Tuning a nanobody against the RQC P-site tRNA stabilizing factor

A helix leucine, ringed by side chains from two nanobody loops, is the landmark of this site on the bacterial RQC P-site tRNA stabilizing factor. Every structure and outcome here is computed, with no laboratory measurement behind it.

Target sequence: MRLDKYLKISRLIKRRTVANEACDAGRVLVNEQQVRASYQVKPGDIIEINMGTRAVRVEVLSVQENVGKNDAPLLYRLLR

Starting nanobody: QVQLVETGGGLVQAGGSLRLSCAASGNIYSLGVMGWFRQAPGKQRELVAAISSSGITIYADSVKGRFTISRDNTKGSVYLQMNSLKPEDTAVYYCAADDSSSRYPIYDYWGRGTQVTVSS

Computed backbone of the complex, before any changes:
């Protein structure tokens, strides 16, 4: 699954175009590296998202596509 | 605080079945997502299955159709029925739970793990 799609379905970034732009701007890191929006996300990847005043770090748990909005938190866990 | 204790691990031949149980104690009504993770020697810990408080489930691709997660919210228990076991399922299996008070799923609570060994 593409990173921009994953960010959208996980609700970490609500819009896919915004997720794409965040990747191009270097505001999204995967395993501490800037990657393109087309990066193929896999379970175990560590995604860091710069949200302006803070960063959110998550571990990818699943890339399953048919998860409803309220269950999107099943797809990842927050890292402290 | 919540404590999690896994039971049901052991040695089984390939093609066999095991049922893992996870008992929660403490403030069980604050639990959000619960799940099972596993770690084989020399590998990263990975999600096996997770279940929301409303009963929605996800599975790792490697276990779909073979494993079934279930949950009893009144007991704070979560279970993993493992069928058609393969040698690659050999790992320590951990129960984990999220505290539902957080905006993001943190999985604050982890059990000590139970060994599952599948012989060929």
């Amino acid at each position: 699954m593409r990173l921009d799609k994953y960010l959208k379905i996980s609700r970490l970034i609500k819009r896919r175009t915004v997720a794409n732009e965040a990747c191009d701007a270097g505001r999204v890191l995967v395993n501490e590296q800037q990657v393109r929006a087309s990066y193929q996300v896999k379970p175990g990847d560590i995604i860091e998202i710069n949200m302006g005043t803070r960063a959110v770090r998550v571990e990818v748990l699943s890339v399953q596509e048919n998860v409803g909005k309220n269950d999107a938190p099943l797809l990842y866990r927050l890292l402290r | 605080q919540v404590q999690l204790v896994e039971t049901g691990g052991g040695l089984v031949q390939a093609g066999g079945s095991l049922r893992l149980s996870c008992a929660a104690s403490g403030n069980i009504y604050s639990l959000g997502v619960m799940g099972w993770f596993r770690q084989a020697p020399g590998k990263q810990r990975e999600l096996v299955a997770a279940i929301s408080s409303s009963g929605i489930t996800i599975y790792a691709d490697s276990v779909k159709g073979r494993f079934t997660i279930s949950r009893d919210n009144t007991k704070g228990s979560v279970y993993l029925q493992m069928n058609s076991l393969k040698p690659e399922d050999t790992a320590v299996y951990y129960c984990a739970a999220d505290d539902s008070s957080s905006r993001y799923p943190i999985y604050d609570y982890w059990g000590r793990g139970t060994q599952v060994t599948v012989s060929s």

Numbering is sequential along each chain, with no antibody scheme. The leucine is target L74, contacted by binder V33 in CDR1 and S52, I56 and I58 in CDR2. Binder framework residues F37 and L47 cover target L61, while CDR3 positions 104 to 107 lie along the target strand from Y76 to L78. All changes are in the binder, and each design is built on and compared with the incumbent, the best so far.

Q: True or false: relative to the starting design, P105F is predicted to favor binding.

A: False; it is predicted to disfavor binding strongly. This CDR3 proline rests against target P73 and Y76, and its backbone hydrogen-bonds to that of target L78. With phenylalanine, no reliable binding arrangement emerges. Proline's compact, rigid ring probably shapes the loop to meet the strand.

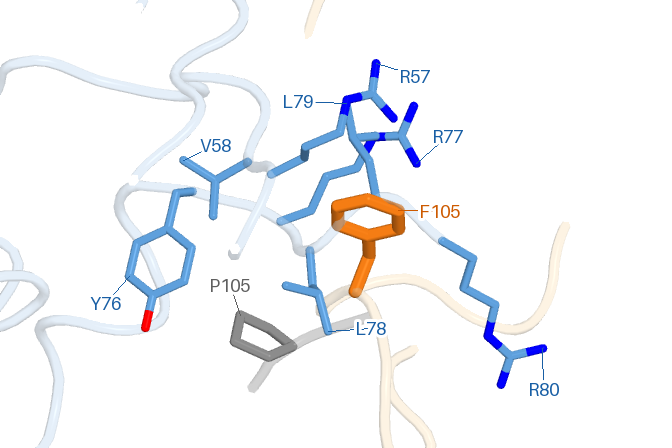
P105F overlaid on the earlier pose, with the old side chain gray, the new one orange and target residues, including Y76 and L78, blue. Each close-up shows one of several predicted models, with close polar atoms joined by dashes; some don't hold up in repeat predictions, and the text doesn't count them.

Q: Compared with the incumbent, does the version with S52R and P105Q have improved predicted binding?

A: No, predicted binding declines sharply. Binder S52 lies against target L74 and binder P105 against the strand, but the variant cannot be placed with confidence. Losing proline again is a plausible cause, though the long arginine may also contribute.

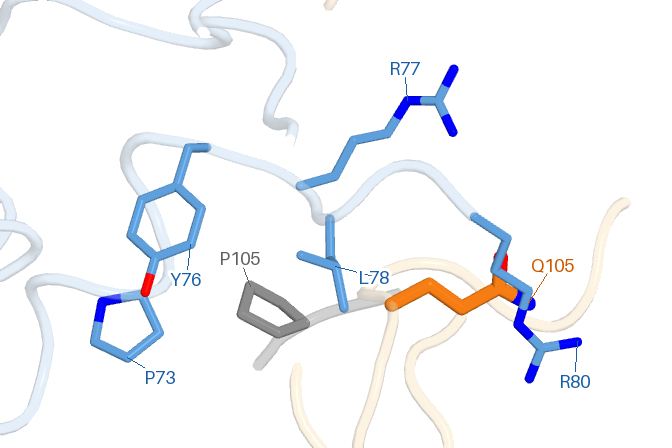
P105Q overlaid on the earlier pose, near target P73, Y76 and L78.

Q: Would ordering Y107G be expected to give me a better binder?

A: No, a much worse one is expected. This CDR3 tyrosine nestles against target L61 and R77. Glycine has no side chain to cover either, which may be why the modelled complex becomes uncertain.

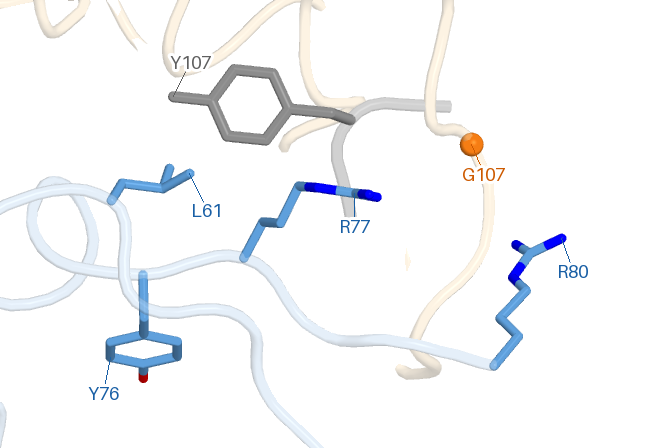
Y107G overlaid on the earlier pose, near target L61 and R77.

Q: What's the likely effect of S52V?

A: Likely a loss in predicted binding. The small CDR2 serine contacts target L74, whereas the valine design has no dependable placement. Valine might seem a natural partner for leucine, but target D71 is also nearby, and that polar neighbor may favor a hydroxyl.

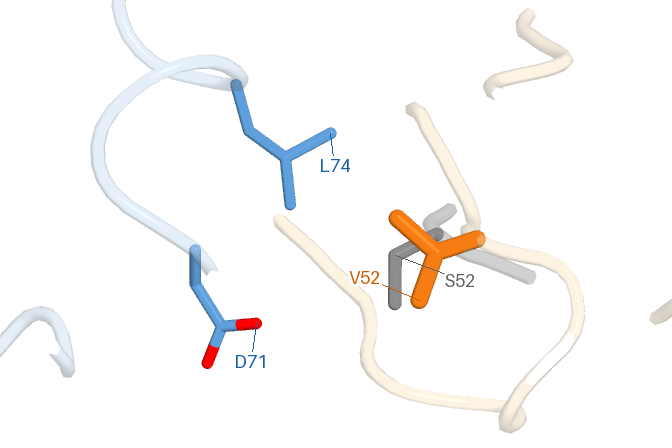
S52V beside target D71 and L74.

Q: Does Y107S improve complementarity at the modelled interface?

A: No, predicted binding worsens greatly. The tyrosine's contacts with target L61 and R77 give way to an arrangement too uncertain to read. Serine keeps a hydroxyl, but presumably cannot supply the ring's reach or packing surface.

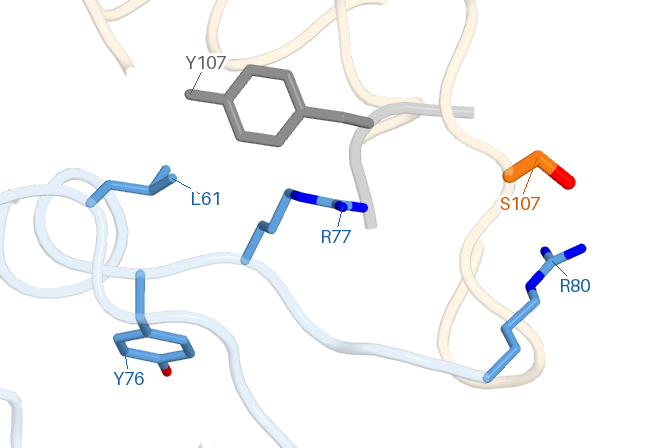
Y107S overlaid on the earlier pose, near target L61 and R77.

Q: How does predicted binding shift, if at all, with I56G?

A: It shifts upward in the prediction, and this design becomes the incumbent. The CDR2 isoleucine presses on target D71 and L74, which glycine only grazes. Binder P105 also loses its packing against target Y76. Lost contacts do not explain a gain, though removing an oily side chain beside a charged aspartate, or freeing the loop backbone, could help.

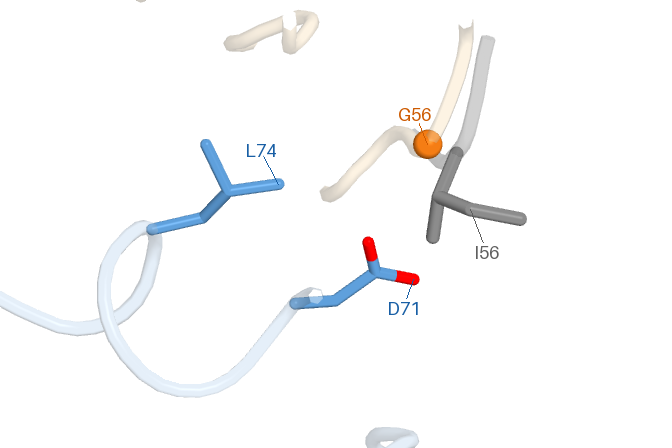
I56G beside target D71 and L74.

Q: True or false: relative to the incumbent, Y107W is predicted to favor binding.

A: False; predicted binding falls steeply. Tryptophan still meets target L61 and R77, and binder P105 regains target Y76, so the contacts leave the loss unexplained. The larger double ring may fit less well even while touching the same neighbors.

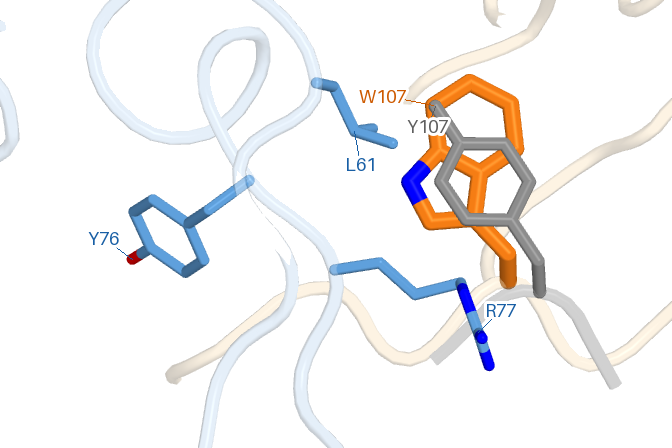
Y107W beside target L61, Y76 and R77.

Q: Could you tell me whether S52T improves predicted binding over the incumbent?

A: No, predicted binding is on a par, and serine stays. In the incumbent, binder S52 only skims target D71 and L74. Threonine, which keeps the hydroxyl and adds a methyl, settles against that leucine, while binder I58 picks up target L75. The extra packing brings no evident benefit.

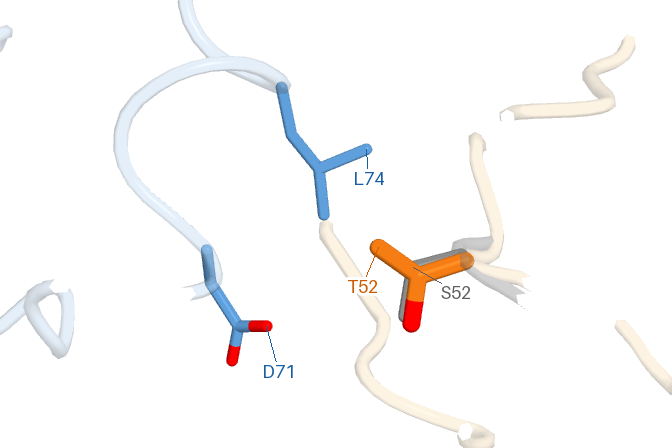
S52T beside target D71 and L74.

Q: Would ordering Y107F be expected to give me a better binder than I have now?

A: No, the prediction is a far worse binder. Phenylalanine keeps target R77 but loses target L61. Elsewhere, binder S52 gains a hydrogen bond to target D71 and packing against target L74, and binder I58 reaches target S62, without making up the loss. Only a hydroxyl has been removed, which suggests that it helps seat the tyrosine ring.

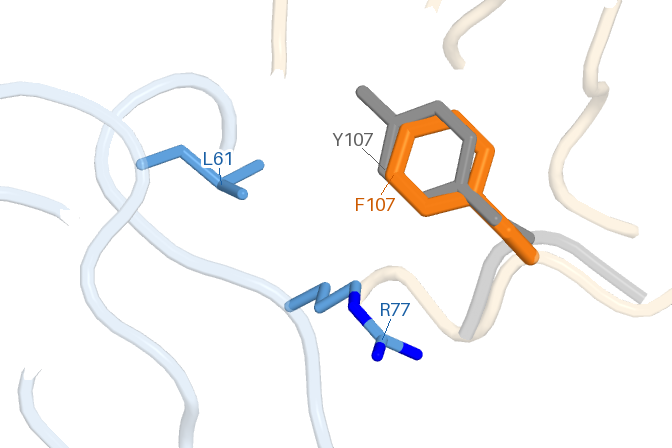
Y107F beside target L61 and R77.

Q: What's the likely effect of Y59F?

A: Likely no real change in predicted binding, so the incumbent stands. Binder Y59 in CDR2 has a backbone hydrogen bond with target Q64, while phenylalanine merely brushes target S62 and Q64. Neither that bond nor this tyrosine's hydroxyl appears essential.

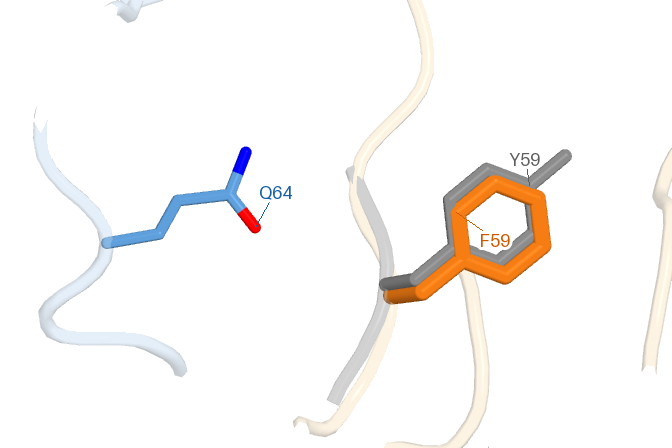
Y59F beside target Q64.

Q: Does V33I improve complementarity at the modelled interface?

A: Yes, predicted binding improves, and V33I joins I56G in the incumbent. The CDR1 valine contacts target L74, and isoleucine extends to target P73 as well. Its extra carbon plausibly fills out this nonpolar patch. Binder S52 also gains a hydrogen bond to target D71, and binder P105 recovers target Y76.

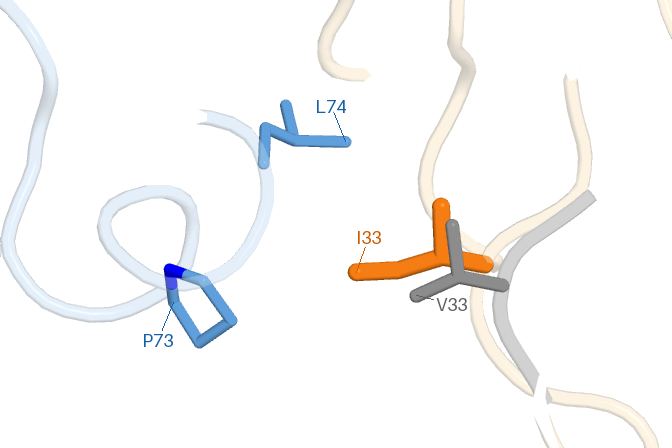
V33I beside target P73 and L74.

Q: Can you tell me how predicted binding shifts, if at all, with P105I and I106L?

A: Predicted binding shifts far downward. In the incumbent's CDR3, P105 meets target P73, Y76 and the L78 backbone, while binder I106 leans on target L78 and R80. The variant yields no trustworthy complex. The changes cannot be separated, but the result fits the other losses seen when proline is replaced.

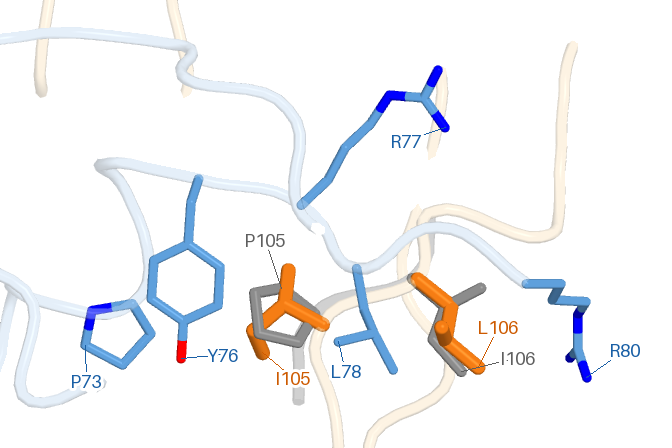
P105I and I106L beside target P73, Y76, L78 and R80.

Q: True or false: relative to the incumbent, S52N with G56D is predicted to favor binding.

A: False; the pair heavily disfavors predicted binding. Binder S52 hydrogen-bonds to target D71, with binder G56 just grazing that residue, and the variant's contacts cannot be assigned reliably. The new aspartate might repel target D71, or asparagine might disturb the hydrogen bond; neither is tested alone here.

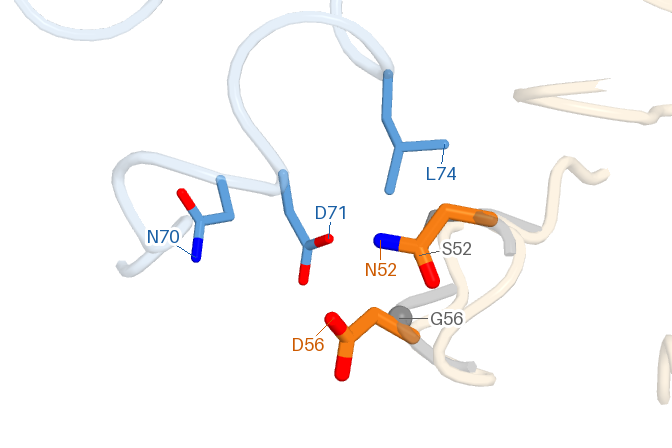
S52N and G56D overlaid on the earlier pose, near target N70, D71 and L74.

Q: Compared with the incumbent, has the I106E version improved in predicted binding?

A: No, predicted binding is about level, and the change is not kept. Isoleucine contacts target L78 and R80, while glutamate retains only the leucine, probably through its carbon stem. No salt bridge to the arginine appears, despite the opposite charges.

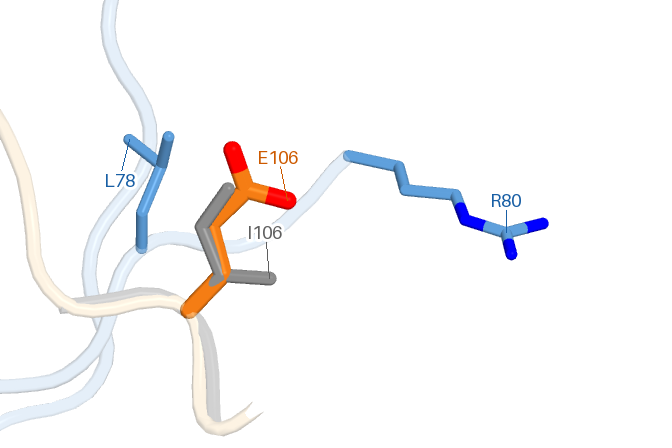
I106E beside target L78 and R80.

Q: Should I expect a better binder from ordering I33L with A50R?

A: No, expect a much worse one. Binder I33 covers target P73 and L74, and binder A50 in CDR2 lies at the edge of that leucine. After the changes, the nanobody has no convincing placement. A bulky, charged arginine could crowd this nonpolar patch, but the different branching at binder position 33 could matter too.

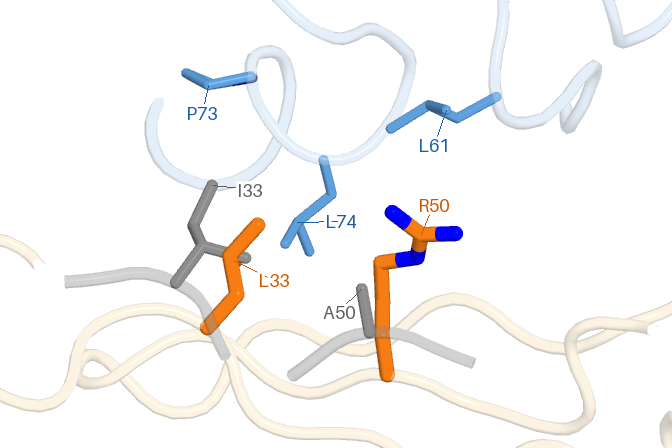
A50R and I33L beside target L61, P73 and L74.

Q: What's the likely effect of Y104L together with D108N?

A: Likely no real change in predicted binding, and neither CDR3 change is carried forward. Leucine keeps the tyrosine's contacts with target Y76 and L78 but gives up target L12. Asparagine loses the aspartate's salt bridge to target R80 and finds no lasting partner. The ring and the bridge seem dispensable, unless the two effects offset each other.

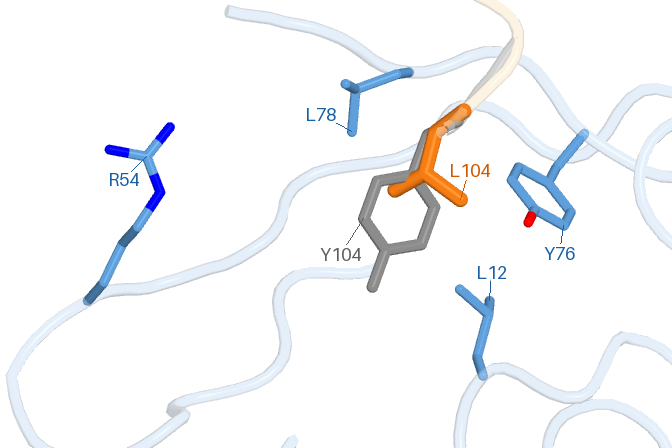
Y104L beside target L12, Y76 and L78.

Q: Do S52T and I106K together improve complementarity at the modelled interface?

A: Yes, predicted binding improves, and both enter the incumbent. Threonine trades serine's hydrogen bond to target D71 for packing against target L74. Lysine keeps isoleucine's contact with target L78 but not target R80, and binder Y59 regains its backbone hydrogen bond with target Q64. S52T alone is neutral on an earlier incumbent and I106K has no separate test, so the credit belongs to the pair.

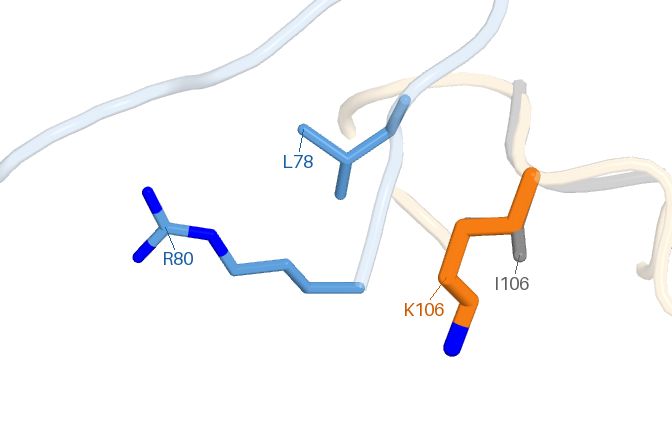
I106K beside target L78 and R80.

Q: How does predicted binding shift, if at all, with G56D alone?

A: Predicted binding shifts downward, so glycine stays. Where glycine hardly reaches target D71 and L74, aspartate presses against target D71. Two negative charges now sit close together, making repulsion a likely cause.

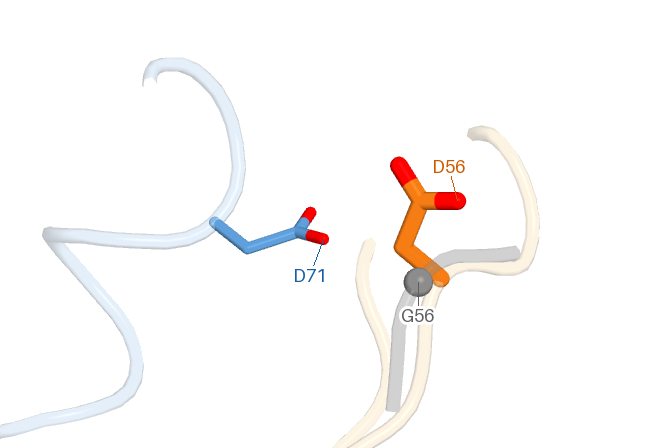
G56D beside target D71.

Q: True or false: relative to the incumbent, D108K is predicted to favor binding.

A: False; it is predicted to disfavor binding. In this incumbent, binder D108 has no persistent target contact, and lysine makes none either, although binder Y104 gains target V56. The contacts do not account for the decline. Added positive charge may be unwelcome near the target's arginine-bearing strand, but that is conjecture.

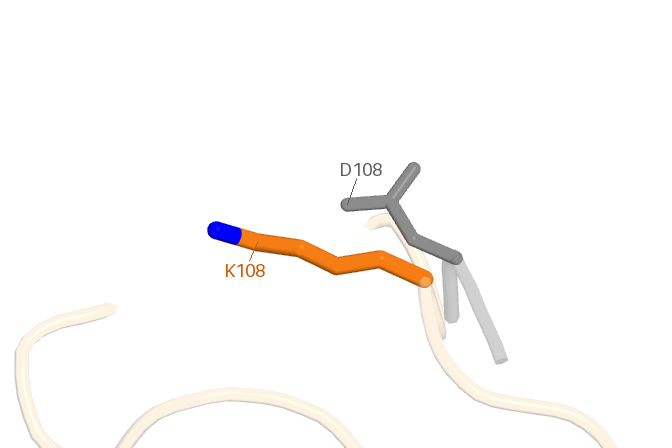
D108K, with no target residue close enough to be drawn.

The best design overall carries V33I, S52T, I56G and I106K. It is predicted to bind far better than the starting nanobody, and its interface is modelled with confidence.

Final sequence: QVQLVETGGGLVQAGGSLRLSCAASGNIYSLGIMGWFRQAPGKQRELVAAITSSGGTIYADSVKGRFTISRDNTKGSVYLQMNSLKPEDTAVYYCAADDSSSRYPKYDYWGRGTQVTVSS

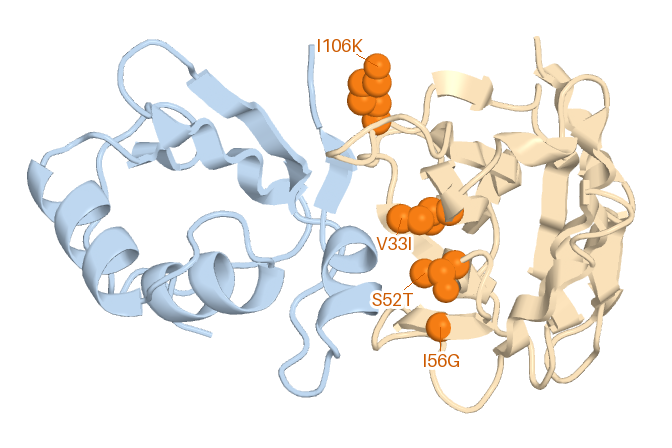
The whole final complex, with the target pale blue, the binder pale orange and side chains that differ from the start as orange spheres.

The predictions favor a binder that joins two largely nonpolar patches of the target: the helix at P73 and L74, and the surface from L61 to the Y76 to L78 strand. On the strand side, they favor proline at binder position 105, with its backbone bonded to target L78, and tyrosine at 107, where even other aromatic rings fare badly. Binder F37 and L47 also cover target L61, though their importance is untested. Binder positions 104 and 106 look more forgiving: tyrosine or leucine at the first, and isoleucine, glutamate or lysine at the second, all keep contact with target L78.

Around the helix, the predictions favor isoleucine at binder position 33, glycine at 56 and a small hydroxyl-bearing residue at 52, with threonine there and lysine at 106 as the best combination tried. They argue against replacing binder P105 or Y107, putting valine at 52, placing an acid at 56 beside target D71, or reversing the charge at binder position 108. Arginine at binder position 50 or 52 also looks risky, though each appears only alongside another change.